# Side-chain requirements of a minibinder against RsfS

A loop tryptophan, flanked by leucine and aromatic side chains, marked the binding site on the target, ribosomal silencing factor RsfS from an Omnitrophica bacterium. Nothing was tested at the bench: all structures and effects on binding were computed predictions.

Target sequence: MKIKDKVYLIAQAALDKKAKDIVILDMKRPTQICDFFIIASGSSVRQVKAISDNIEDKTRQEGIRPLHIEGYNEGSWVLLDYHDIVVHVFVDEKRDFYDLERLWADARKAVFNDREIKAASRVS

Starting binder, 64 residues: DPKRDVLRMMLRLFLRHEQESGVDLVESAGELLKKPPLIIVQKPFNDEELFMEVFDEVVEELSQ

Binder helix 1 supplied most of the interface. Its V6 and M10 met that tryptophan, target W104, while M9, R12, L13, R16 and H17 lay along the target's strands. Helix 3 added contacts around target T31, L103 and W104. Each mutant was made from, and compared with, the working design, meaning the best design up to that point. All mutations were in the binder.

## Helix 1 along the strands and the W104 patch

Predicted binding to the target was reduced after M9->R. The methionine had rested against W77, L79 and H88 on the target's strands. Arginine kept W77, hydrogen-bonded to its backbone and formed a salt bridge with target E70, but left L79 and H88. The new polar bonds apparently did not make up for the methionine's nonpolar fit, and M9 was retained.

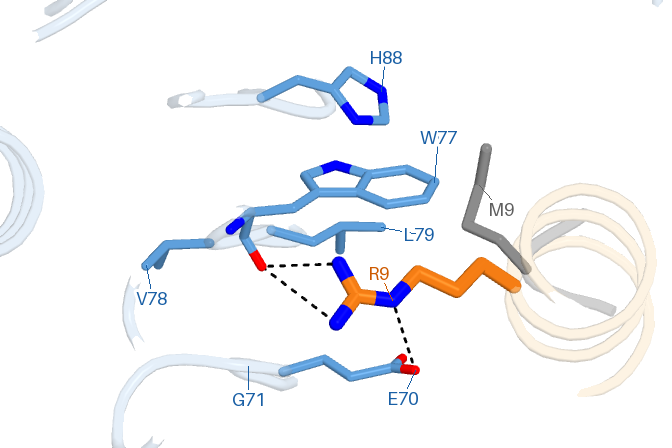
M9->R near target E70, W77, L79 and H88, with the old side chain gray, the new one orange and target residues blue. In every panel, a dashed line is a polar contact in that particular model; some don't hold up in repeat predictions, and the text doesn't count them.

H17->Y likely made the design a much looser binder. The histidine had hydrogen-bonded to target D81 and the backbone of I33, and lay against H83. The mutant could not be placed reliably on the target and was discarded. The larger ring may have been a poor fit for this polar junction of strand and loops.

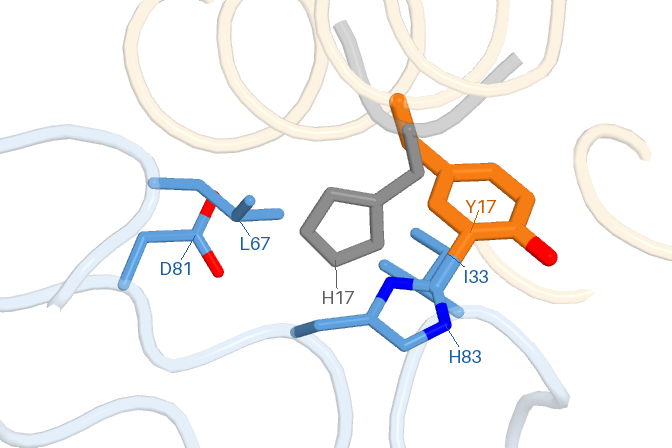
H17->Y with target I33, L67, D81 and H83.

The double mutant V6->I, Q42->N was assessed next, and its computed binding was stronger than that of the working design. Isoleucine met the same target residues as valine, Y98, L100, L103 and W104, and its extra carbon may have filled this hydrophobic patch better. In helix 3, Q42 had only grazed target P30, and N42 had no lasting contact; binder F45 also lost target W104. Neither mutation could be credited separately, and both entered the working design.

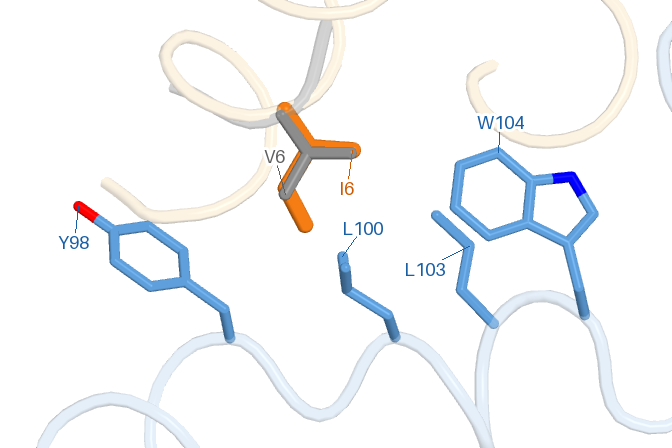
V6->I among target Y98, L100, L103 and W104.

Given M9->R on this new background, binding was expected to be greatly diminished. Arginine again exchanged target L79 and H88 for bonds to E70 and the W77 backbone. The binder also shifted on the target, and its R16 lost a salt bridge that it made to E70 in the working design, perhaps through competition between the arginines. The mutation was not kept.

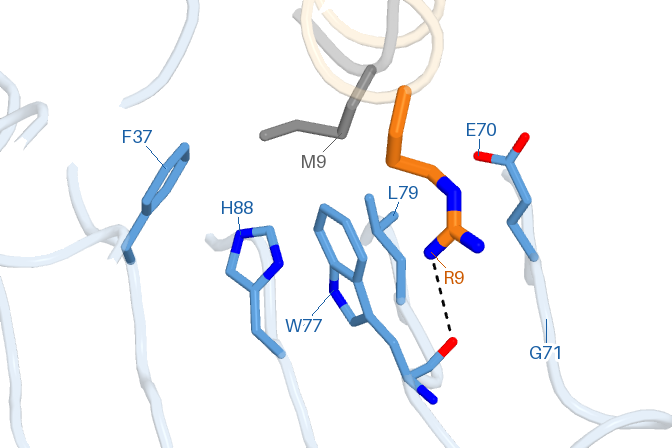
M9->R with target F37, E70, W77, L79 and H88.

Modelled binding fell sharply after L13->F. The leucine had sat against target D81 and V86, whereas the mutant had no dependable binding geometry. A rigid aromatic ring probably needed more room than was available between helix and strands, and L13 stayed.

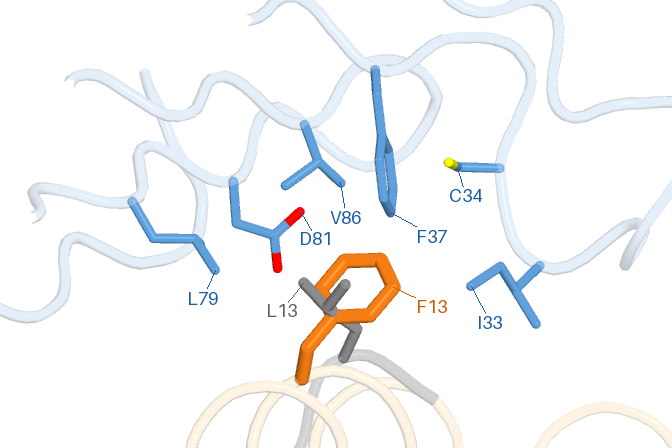
L13->F with target I33, F37, L79, D81 and V86.

Together, R12->K and H17->F likely made a far looser binder. Lysine preserved the salt bridge to target E70. Phenylalanine touched target L67 and H83 but could not supply the histidine's hydrogen bond to D81, while binder M10 lost target F37 and binder F14 lost target I33. The contacts pointed to position 17 as the more probable cause, although the mutations were not separated. Both were dropped.

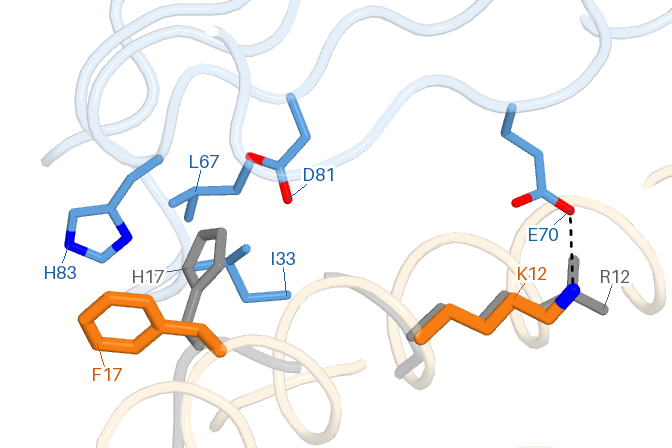
R12->K and H17->F with target I33, L67, E70, D81 and H83.

For the R12->Y mutant, predicted binding was much weaker than that of the working design. Tyrosine gave up the salt bridge to target E70, lying instead against H68 and D81 and hydrogen-bonding to the latter. Binder R16 also lost its bridge to E70, although binder R8 gained one. This suggested that the acidic residue was best served by a positive charge at position 12, and the arginine remained.

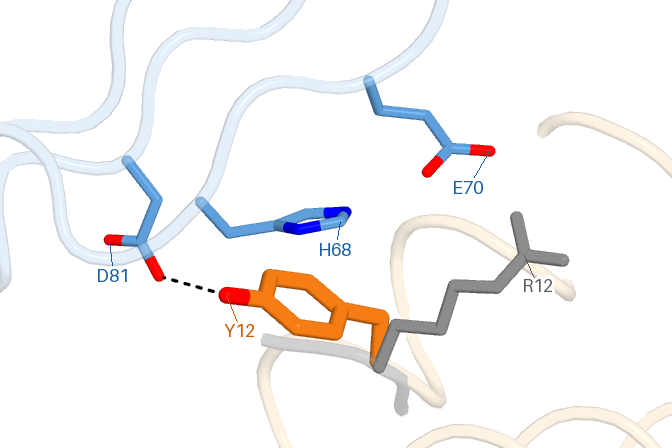
R12->Y with target H68, E70 and D81.

With I6->E and F14->D, binding was expected to be severely diminished. I6 had occupied the hydrophobic patch around target W104, and F14 had covered target I33. No reliable complex emerged for the mutant, which was set aside. Burying carboxylates against nonpolar surfaces is costly, which plausibly explained the result without showing how much each mutation contributed.

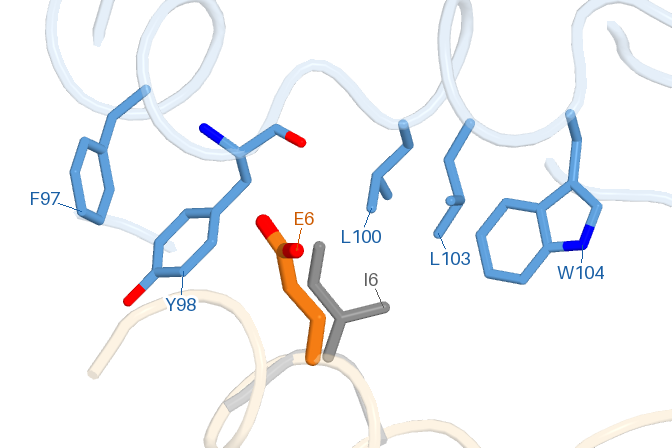
I6->E, with the mutant laid onto the earlier design's pose, beside target Y98, L100, L103 and W104.

## The I33 loop and neighboring strands

Computed binding was reduced after F14->M and P37->Y. Methionine maintained the contact with target I33, and binder L13 gained target L79. In helix 3, the proline had rested on target Q32, whereas tyrosine only brushed T31. Either the loss of the ring over I33 or poorer packing on the loop could have been responsible, and neither mutation was carried forward.

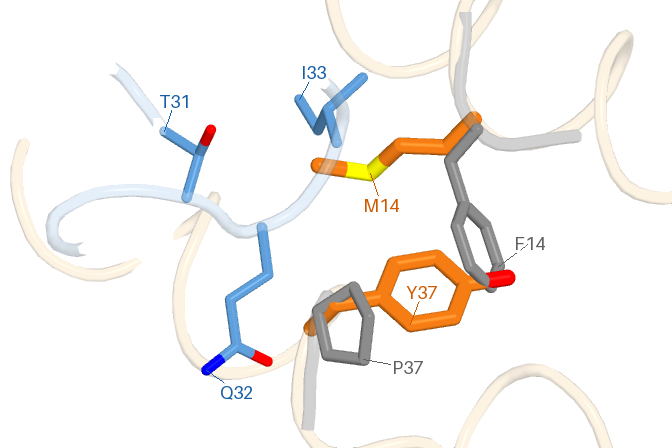
F14->M and P37->Y with target T31, Q32 and I33.

H17->R likely made the design a tighter binder. Where histidine had offered target D81 a hydrogen bond, arginine formed a salt bridge, stayed against H83 and hydrogen-bonded to the backbones of I33 and H83. Its long, charged side chain seemed well suited to reaching the carboxylate and both loops at once. Elsewhere, binder I40 gained target P30 and binder P44 gained target W104, while binder E20 left target L67. R17 joined the working design.

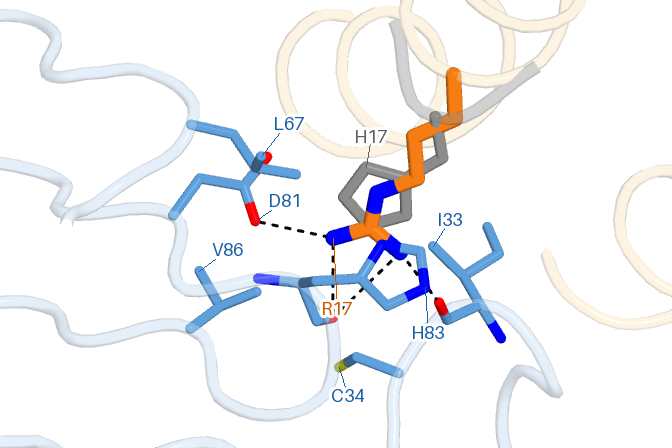
H17->R with target I33, L67, D81 and H83.

The mutant carrying M9->R and K43->I had weaker predicted binding than the updated working design. R9 bonded to target E70 and the W77 backbone and this time kept L79, but it still lost H88. Position 43, in helix 3, made no persistent target contact as either lysine or isoleucine, so its contribution was unclear. Both mutations were rejected.

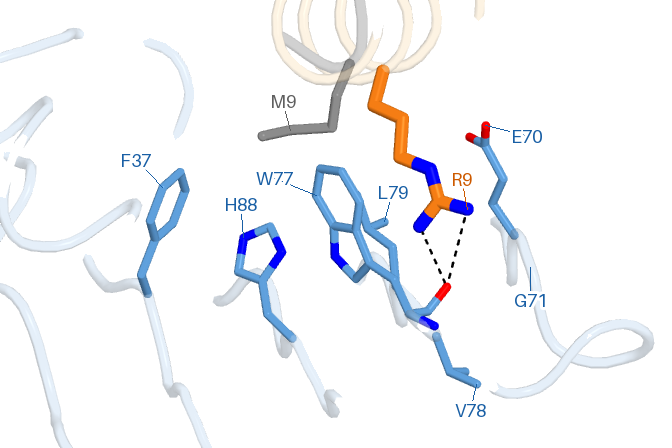
M9->R beside target E70, W77, L79 and H88.

## Helix 3 and the length of helix 1

Given I39->G, binding was expected to be diminished. In the working design this helix 3 isoleucine had no stable contact with the target, nor did the glycine, so direct contacts did not explain the result. Binder R17 gained packing against target I33, but binder M10 lost I33 and binder P37 lost Q32. Glycine may have loosened the helix and unsettled its surroundings. I39 was retained.

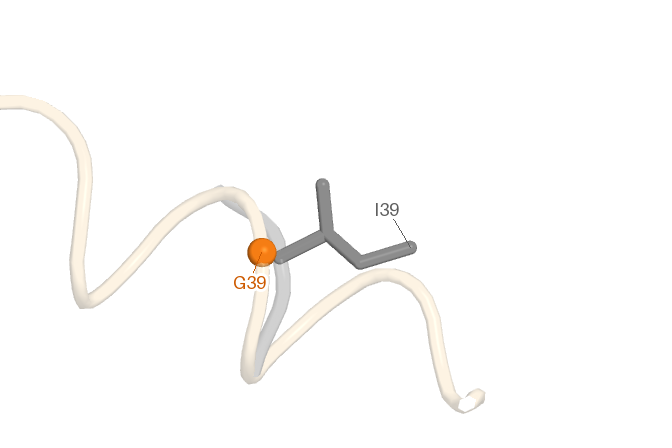
I39->G, with no target residue close enough to be drawn.

Predicted binding was greatly reduced when M9->R was made alone in the R17 background. Arginine again reached target E70, W77 and L79 but not H88. Binder M10 also lost target T31 and I33, and binder P37 lost Q32. Every M9->R mutant had lost H88 and put a charge on a largely nonpolar surface, making these more plausible causes than the occasional loss of L79. Methionine stayed.

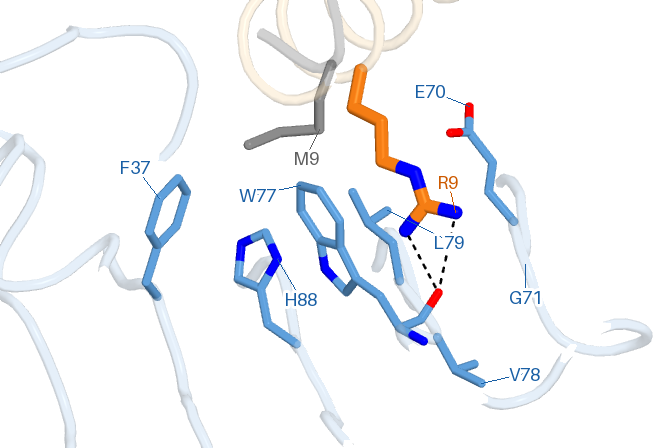
M9->R among target F37, E70, W77, L79 and H88.

P2->Y likely yielded a looser binder. At the start of helix 1, proline and tyrosine both lay against target F97 and Y98, so the larger ring found no new partner. Binder I40 lost target P30, but the local contacts offered no clear explanation. The proline was kept.

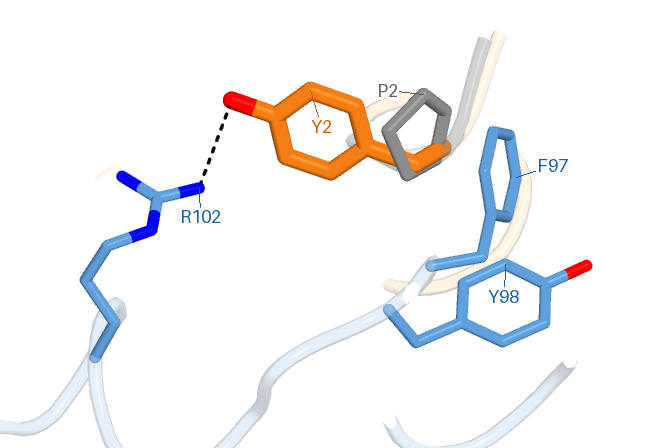
P2->Y with target F97, Y98 and R102.

When R16->N was combined with I39->G, modelled binding was weaker than that of the working design. The shorter, neutral asparagine still touched target H68 but lost the salt bridge to E70. G39 again made no lasting contact, while binder M10 lost target I33 and binder P44 lost target W104. Because I39->G had been unfavorable alone, the cost of R16->N could not be established. Neither was adopted.

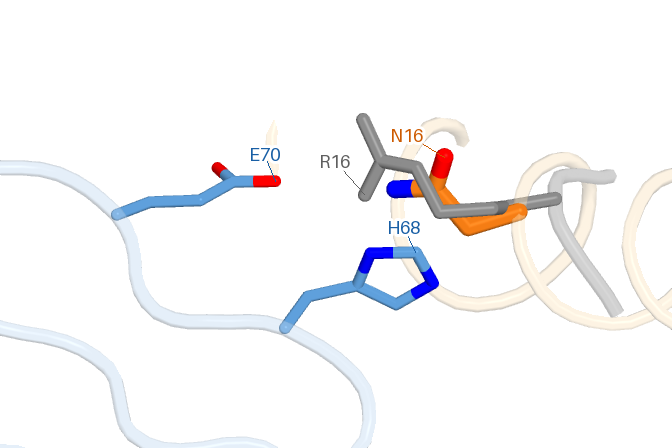
R16->N with target H68 and E70.

With R17->L, binding was expected to be greatly diminished. Leucine could reproduce neither the salt bridge to target D81 nor the hydrogen bonds to the I33 and H83 backbones, and the mutant's position on the target was left uncertain. As with tyrosine and phenylalanine, a largely hydrophobic side chain appeared ill suited to this site. R17 was retained.

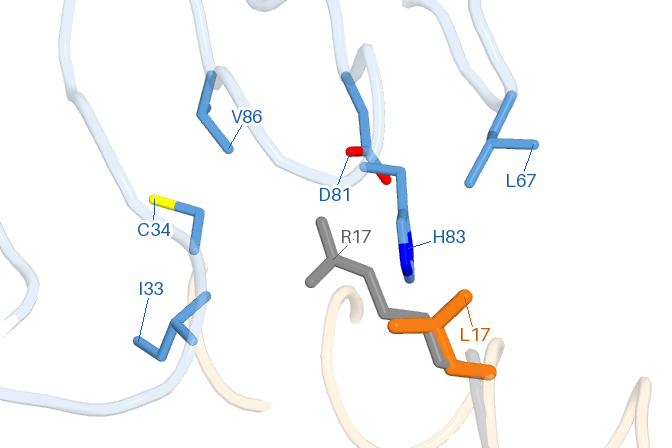
R17->L with target I33, D81, H83 and V86.

## The interface as a whole

The best design overall carried V6->I, H17->R and Q42->N. Its interface was modelled with confidence, and its predicted binding was far better than that of the starting binder.

Final sequence: DPKRDILRMMLRLFLRREQESGVDLVESAGELLKKPPLIIVNKPFNDEELFMEVFDEVVEELSQ

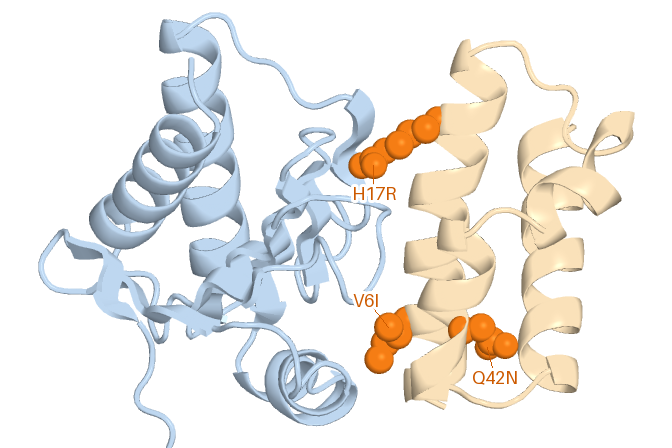
The whole final complex, with the target pale blue, the binder pale orange and the side chains that differ from the start as orange spheres.

The predictions favored a helix that presented closely fitted nonpolar side chains to RsfS. These were binder I6 in the patch of target Y98, L100, L103 and W104, binder M9 over target W77, L79 and H88, and binder L13 against target V86. Binder M10, which was never varied, and F14 covered target I33, and helix 3 added packing along the same loop and near W104. Positive charge was favored at specific places: at binder position 12, and possibly 16, facing target E70, and most clearly as arginine at position 17, engaging target D81 and nearby backbone.

The predictions disfavored arginine at binder position 9 despite its extra salt bridge, the aromatic replacements tried at positions 2, 12 and 13, aromatic or aliphatic residues at 17, and glycine at 39. Acidic residues at 6 and 14, tested only together, also fared poorly. Overall, they favored charge where it met the target's acidic groups without displacing hydrophobic packing.